The target is a Flavobacteriaceae response regulator containing a CheY-like receiver domain and an HTH DNA-binding domain, and the sequence may cover only one domain.

Target sequence: MKTINAICLIDDDPITIFSVKKLIEVTKITQQVISFNNGIEALDYYKNTSTELFPTLILLDLNMPIIDGWEFIDAFSKLEISKKTFIYILTSSINPEDIKKVDEYDKKHPFSIKHLIKPVTKEKLNELAISICN

Starting binder sequence: SQLVREFVETLVLVFRRVRNLPETEEAHDGLVGVLAVLVDLRRDMLTPAEIIEAVRRTEASVTLTGLTPGQEEVVRRMRQLFADLVREAQ

Here is the predicted structure of the unmutated complex.
Amino acid sequence: MKTINAICLIDDDPITIFSVKKLIEVTKITQQVISFNNGIEALDYYKNTSTELFPTLILLDLNMPIIDGWEFIDAFSKLEISKKTFIYILTSSINPEDIKKVDEYDKKHPFSIKHLIKPVTKEKLNELAISICN
Amino acid sequence: SQLVREFVETLVLVFRRVRNLPETEEAHDGLVGVLAVLVDLRRDMLTPAEIIEAVRRTEASVTLTGLTPGQEEVVRRMRQLFADLVREAQ
Repeated sequence: MKTINAICLIDDDPITIFSVKKLIEVTKITQQVISFNNGIEALDYYKNTSTELFPTLILLDLNMPIIDGWEFIDAFSKLEISKKTFIYILTSSINPEDIKKVDEYDKKHPFSIKHLIKPVTKEKLNELAISICN
Repeated sequence: SQLVREFVETLVLVFRRVRNLPETEEAHDGLVGVLAVLVDLRRDMLTPAEIIEAVRRTEASVTLTGLTPGQEEVVRRMRQLFADLVREAQ
């Protein structure tokens, strides 16, 4: 079974960081998780890491200090990364305006942008992994 | 153990979040759901004895006063998850 090479988790909520990391460990969908409490640190990682090591999956919260999740996606797109990348926006509710914006961003960019409703669960992670690796 | 400590710290954070919880069913269900995920994780990570210790330490570390009736119901739902967890661990 194929697995995700690495997951980049960007969220300033310590509850989300703890739970998602443990869920990933239990589900074994990847061997590596790298987490950041803000988008600037995550962008810096991508700027200073070789392409072979780029995480294929980004789990991204919208409500973060310094830059929000939309600003992160805009800045990330300017890095012109050629490796196939999947961004899943973590949101606490289905807001039609946010869902519409996710769809617009997905069409606008060469990488995949989708949403995932919090809380993150084993089932949601497994479904996501199947979708990405299939 | 370090894992028990990390679980307790995270569980305490979840309970303390009730004080700032918006008065919507979505927010209430969301927070209870977060706890349910953490409770489900314990099976893969903690022994029965460690589960009982984590529950006891969490309850000892949290005092929630001045809650709205809606927030009190959220706490009741979360404490029920703990009661079920302890029962299963015994």

Every structure and every effect on binding described here is computed, not measured in an experiment.

## Trial 1: positions 33 and 37

Changing G to I at position 33 and V to Y at position 37 is predicted to be very harmful, so the starting design remains the template, the best design so far. Both sites are on the binder's second helix. G33 only grazes the target's P119, while V37 rests against L23 and P119. The variant cannot be placed reliably on the target, leaving its new contacts unknown. Both edits add bulk beside P119 and may hold the helix away from the surface.

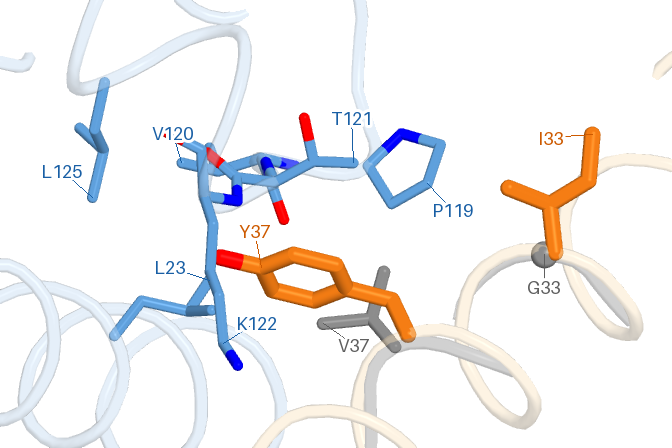
V to Y at position 37 and G to I at position 33, overlaid on the template's pose near target L23 and P119, with old side chains gray, new ones orange and target residues blue. Here and below, any dashes link polar atoms that lie close in one sampled model; only those that persist from model to model count as bonds in the text.

## Trial 2: positions 7 and 37

With F to A at position 7 and V to Y at position 37, the modelled interface deteriorates severely. In the template, F7 on the binder's first helix meets the target's F18, an aromatic contact that alanine is too short to reproduce. Again no dependable binding arrangement emerges. Tyrosine at 37 is common to both losses, which suggests it is too large for the space by target L23 and P119, though it has a companion edit each time.

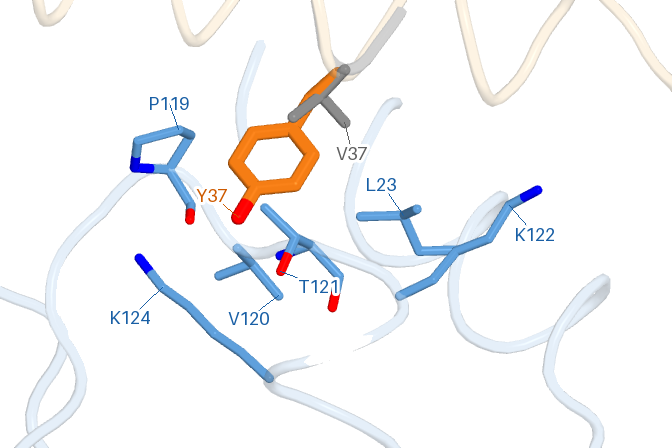
V to Y at position 37, overlaid on the template's pose beside target L23, P119 and T121.

## Trial 3: positions 17 and 26

R to E at position 17, together with E to A at position 26, brings a large predicted loss. The binder's R17, on the first helix, forms a salt bridge with target D13 and lies against I15. Its E26, on the second, hydrogen-bonds to the target's loop residue S93. The variant's placement is too uncertain to read. Glutamate at 17 would bring a negative charge toward D13, and alanine at 26 has no side-chain hydrogen bond to offer, so either edit could be responsible.

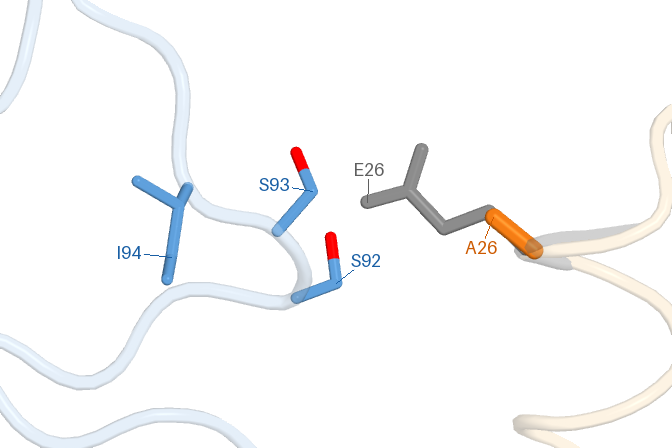
E to A at position 26, overlaid on the template's pose near target S92, S93 and I94.

## Trial 4: positions 34 and 41

The edits V to N at position 34 and L to A at position 41 are predicted to be strongly harmful. On the binder's second helix, V34 makes only glancing contact with target I15 and P119, whereas L41 nestles among K22, L23 and V26. The model finds no trustworthy fit for the variant. Shortening L41 gives up much more nonpolar contact and is the likelier cause, but the pair does not separate the effects.

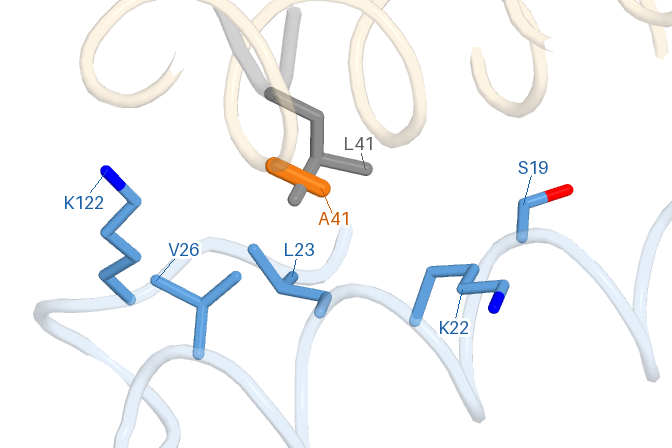
L to A at position 41, with target K22, L23 and V26.

## Trial 5: positions 10 and 34

When T goes to I at position 10 and V to Q at position 34, the modelled interface improves, and this variant becomes the template. On the first helix, I10 meets the same target residues as threonine did, I15 and F18, but with a wholly nonpolar side chain that should suit them better. The binder's Q34 lies against target I15 and reaches D13 with a hydrogen bond that valine could not make. Binder E26 also picks up contact and a hydrogen bond with target S92. Either edit, or both, may supply the gain.

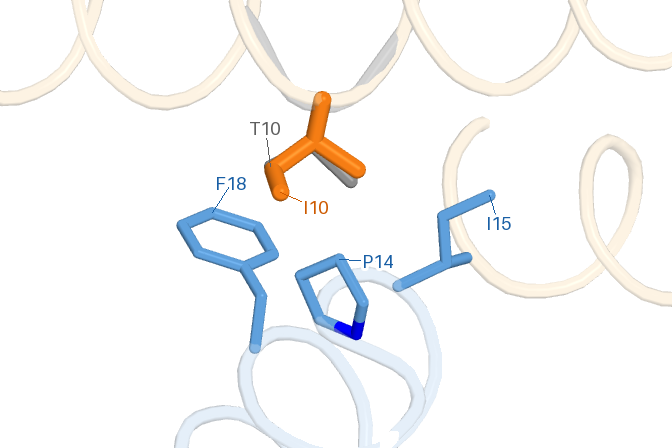
T to I at position 10, with target P14, I15 and F18.

## Trial 6: positions 13 and 37

A large predicted loss follows from L to V at position 13 and V to A at position 37. On the binder's first helix, V13 keeps leucine's contact with target I15 but no longer reaches P14. A37 holds neither of valine's partners, target L23 and P119. Elsewhere, binder D40 loses its salt bridge to target K122, and binder E26 sits less snugly against target S92. These wider changes suggest that the second helix is less well seated.

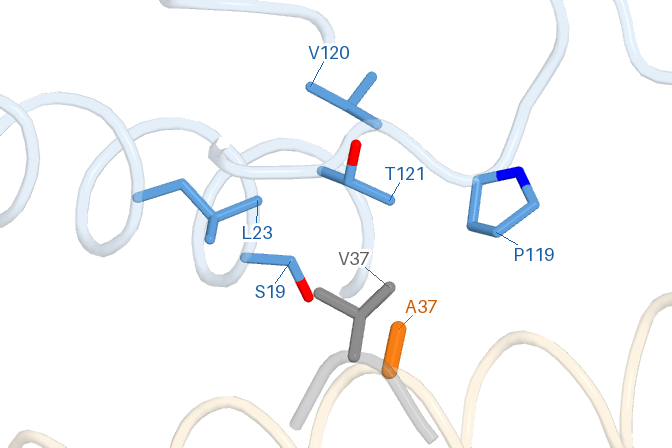
V to A at position 37, with target L23, P119 and T121.

## Trial 7: positions 3 and 37

Replacing L with K at position 3 and V with A at position 37 is also predicted to be very harmful. L3, early in the first helix, only brushes target K22, and lysine there has no lasting partner. A37 leaves target L23 and retains just a faint contact with P119. Binder M45 gains target F18, but binder E6 loses it, binder L13 leaves target P14, and the hydrogen bond from binder E26 to target S92 disappears. With alanine and tyrosine each present in repeated losses, position 37 appears to need a nonpolar side chain close to valine's size.

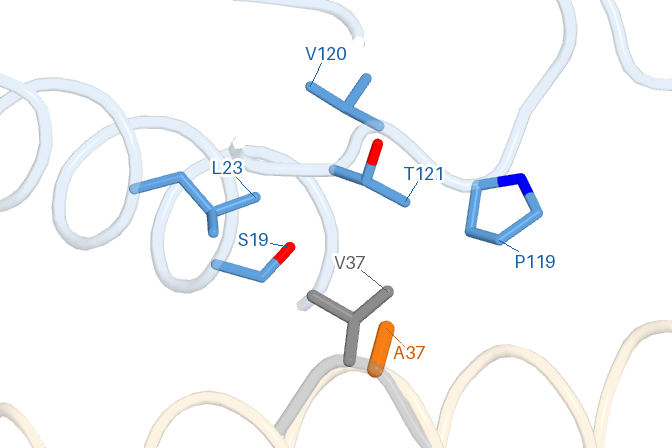
V to A at position 37, with target S19, L23 and P119.

## Trial 8: positions 6 and 26

The modelled interface deteriorates with E to L at position 6 and E to Q at position 26. In the template, E6 on the first helix lies against target F18 and forms a salt bridge with K22. Leucine forfeits the charge pair and hardly reaches F18, so added hydrophobicity buys little here. The binder's Q26 still touches target S93 and hydrogen-bonds to the backbone of S92, and binder M45 gains contact with target F18. The missing salt bridge is the clearest explanation, although neutralizing position 26 may contribute.

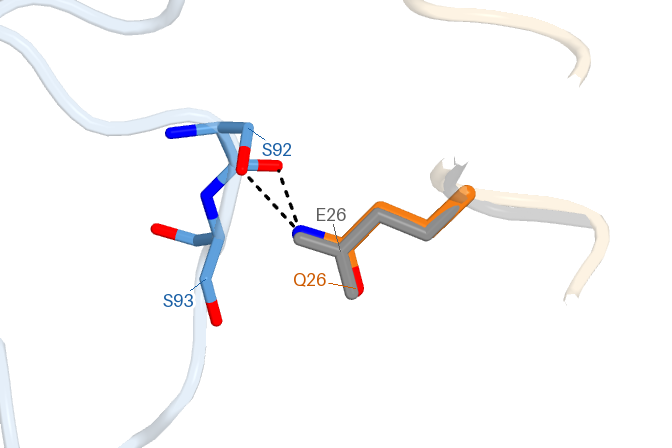
E to Q at position 26, with target S92 and S93.

## Trial 9: positions 38 and 44

Pairing L to Q at position 38 with D to N at position 44 gives a large predicted loss. Both lie on the second helix. Q38 trades leucine's contact with target F18 for a hydrogen bond to S19, while N44 loses aspartate's salt bridge to target K122 and its contact with V26. The whole binder shifts. Its E6 and F7 leave target F18, which its E9 now touches, and its I10 leaves target I15. Binder E6 ends up against target K22 but also near the like-charged E25. The new hydrogen bond seems a poor exchange for the disrupted nonpolar contacts and lost charge pair.

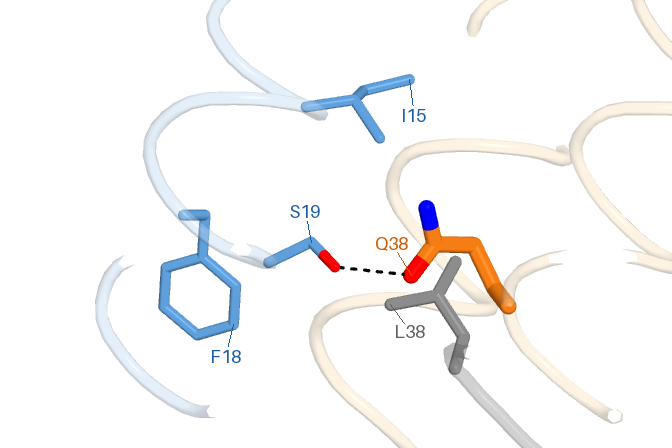
L to Q at position 38, with target I15, F18 and S19.

## Trial 10: positions 10 and 14

I to L at position 10 and V to Y at position 14 are together predicted to be severely harmful. In the template, both first-helix residues cover target I15, and I10 also meets F18. The variant has no well-defined position on the target. A tyrosine ring may be too much for the space valine fills beside I15, though leucine's different branching at 10 could matter too.

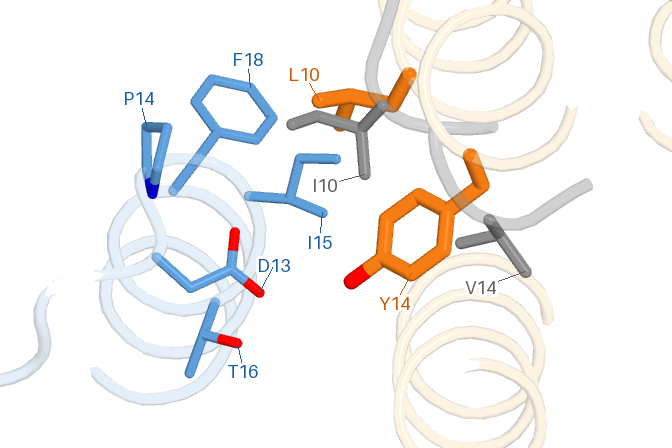
I to L at position 10 and V to Y at position 14, overlaid on the template's pose near target P14, I15 and F18.

## Trial 11: positions 34 and 44

With Q to P at position 34 and D to E at position 44, the predicted loss is large. The binder's E44 preserves aspartate's contact with target V26 and its salt bridge to K122. P34 still touches target I15 but cannot hydrogen-bond to D13. Binder E26 also comes away from target S92, and binder D40 from target K122. Proline is the likelier cause, since it lacks the backbone amide hydrogen a helix needs and could distort the second helix.

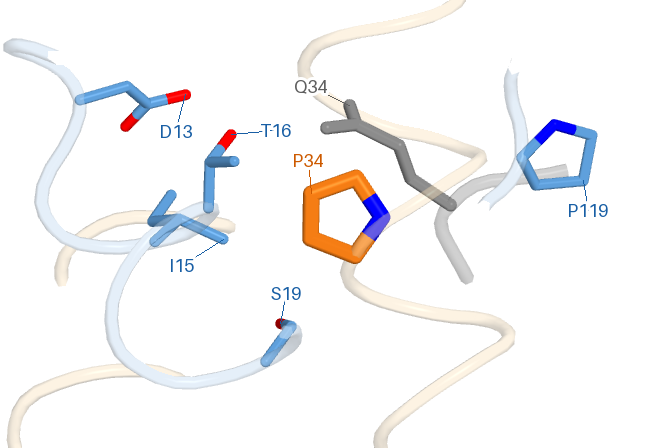
Q to P at position 34, with target D13, I15 and T16.

## Trial 12: positions 10 and 26

The modelled interface deteriorates sharply on changing I to F at position 10 and E to G at position 26. The binder's F10 keeps target I15 and F18 and adds P14, but binder L13 loses P14, so that contact merely changes hands. G26 gives up all of glutamate's interactions with target S92 and S93, and glycine may also loosen the second helix. Losing this polar anchor could explain the result, as could crowding by the ring at 10.

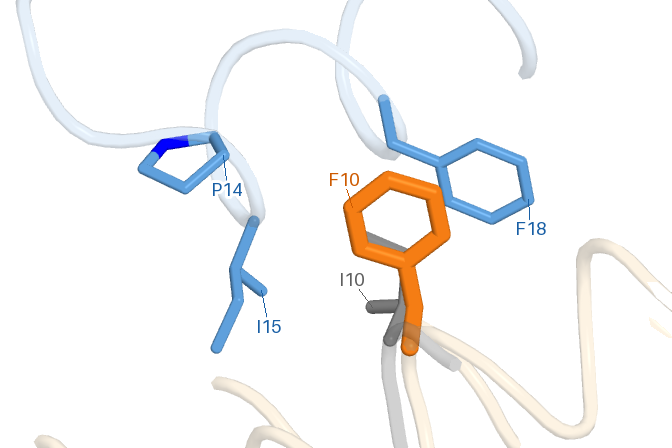
I to F at position 10, with target P14, I15 and F18.

## Trial 13: positions 11 and 19

L to N at position 11 and R to A at position 19 are predicted to be helpful, and both pass into the template. Neither of these first-helix positions has a persistent contact with the target, before or after. The contacts do not explain the gain, which may arise indirectly through the binder's own structure.

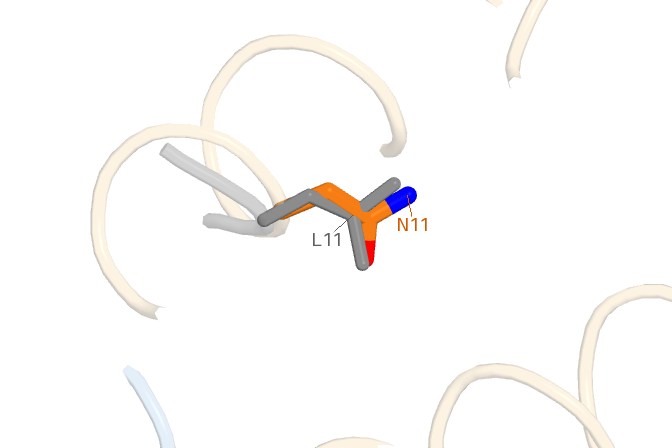
L to N at position 11, with no target residue close enough to draw.

## Trial 14: positions 13 and 44

Changing L to G at position 13 and D to S at position 44 produces a predicted loss. Where the binder's leucine covered target P14 and I15, glycine only skims I15. S44 stays against target V26 but replaces the salt bridge to K122 with a hydrogen bond, and binder Q34 loses a hydrogen bond it makes to target T16 in the template. Reduced nonpolar cover, a more flexible first helix and the missing charge may all play a part.

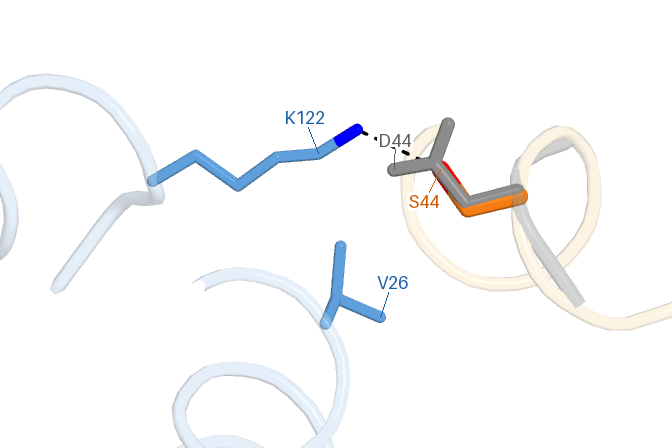
D to S at position 44, with target V26 and K122.

## Trial 15: positions 2 and 42

Q to R at position 2 and R to M at position 42 yield a predicted gain, making this variant the template. Position 2 on the first helix and position 42 on the second stay out of regular contact with the target in both designs. Binder E26 gains a hydrogen bond to target S93, which may reflect a small adjustment in seating, but the contacts do not show how either edit would cause it.

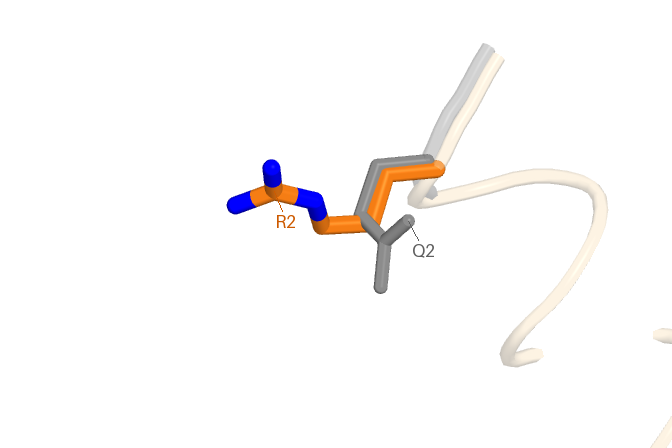
Q to R at position 2, with no target residue near enough to show.

## Trial 16: positions 3 and 41

The combination of L to F at position 3 and L to Y at position 41 is predicted to be highly harmful. The binder's L3 is marginal, only just reaching target K22, while its L41 now fits among target S19, K22 and L23. No credible placement is found for the variant. Taken with the alanine in trial 4, this suggests that position 41 wants a leucine-sized side chain, although neither replacement is tested alone.

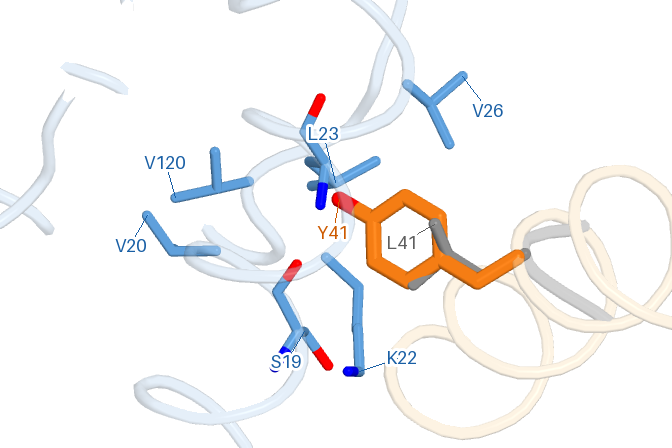
L to Y at position 41, overlaid on the template's pose among target S19, K22, L23 and V26.

## Trial 17: positions 13 and 38

L to V at position 13 and L to V at position 38 are predicted to be harmless, leaving the modelled interface about as good as before, and the template stays. The binder's V13 meets target I15 just as leucine does. V38 gives up target F18 and only lightly touches S19, while binder V37 loses target L23. Both edited positions thus seem to tolerate a smaller nonpolar residue. This also points to alanine at 37 as the main problem in trial 6, although the template has changed since then.

## What this target wants

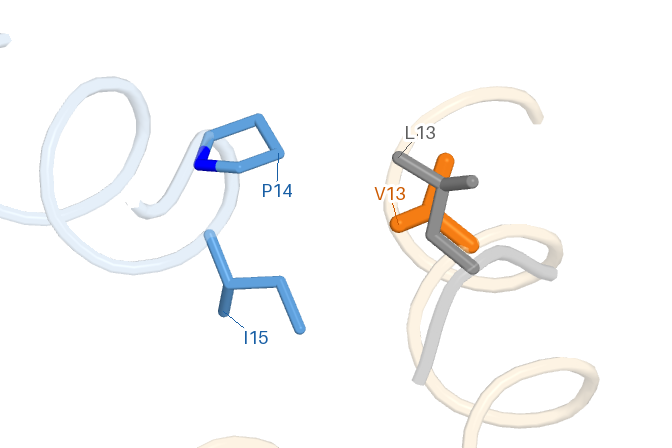
L to V at position 13, with target P14 and I15.

The best design overall comes from trial 15 and is predicted to be far better than the start, with a confidently modelled interface. It carries Q to R at position 2, T to I at 10, L to N at 11, R to A at 19, V to Q at 34 and R to M at 42.

Final binder sequence: SRLVREFVEINVLVFRRVANLPETEEAHDGLVGQLAVLVDLMRDMLTPAEIIEAVRRTEASVTLTGLTPGQEEVVRRMRQLFADLVREAQ

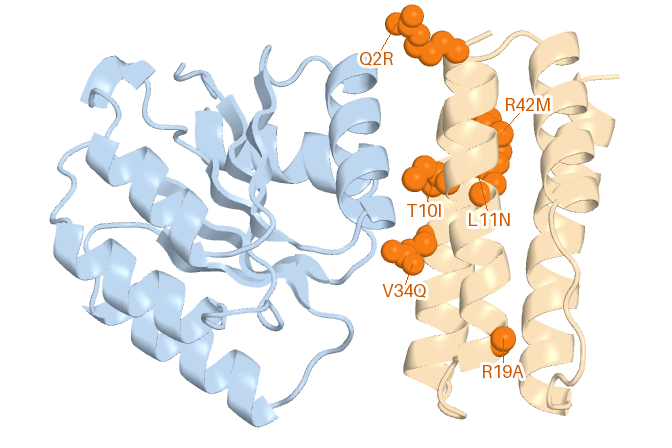
The final complex, with the target pale blue, the binder pale orange and side chains that differ from the start as orange spheres.

The predictions favor a closely fitted nonpolar center. Binder F7, I10, L13, V14 and L38 cover target I15 and F18. On the second helix, binder V37 meets target L23, P119 and T121, binder L41 meets target S19, K22 and L23, and binder M45 meets target K22, E25 and V26. Positions 37 and 41 appear the most sensitive to size, while 13 and 38 accept valine.

Around that center, the predictions favor matched polar partners: binder R17 and Q34 for target D13, binder E6 for target K22, binder D44 for target K122, and binder E26 for the target's S92 and S93 loop. Positions away from the interface are also worth varying, since edits there accompany predicted gains.

The predictions argue against tyrosine at binder positions 14, 37 or 41, alanine at 37 or 41, proline at 34, and removing the charges or hydrogen-bonding groups at the rim. Because every trial pairs its edits, each of these preferences is an inference, best supported where the same position recurs in several losses.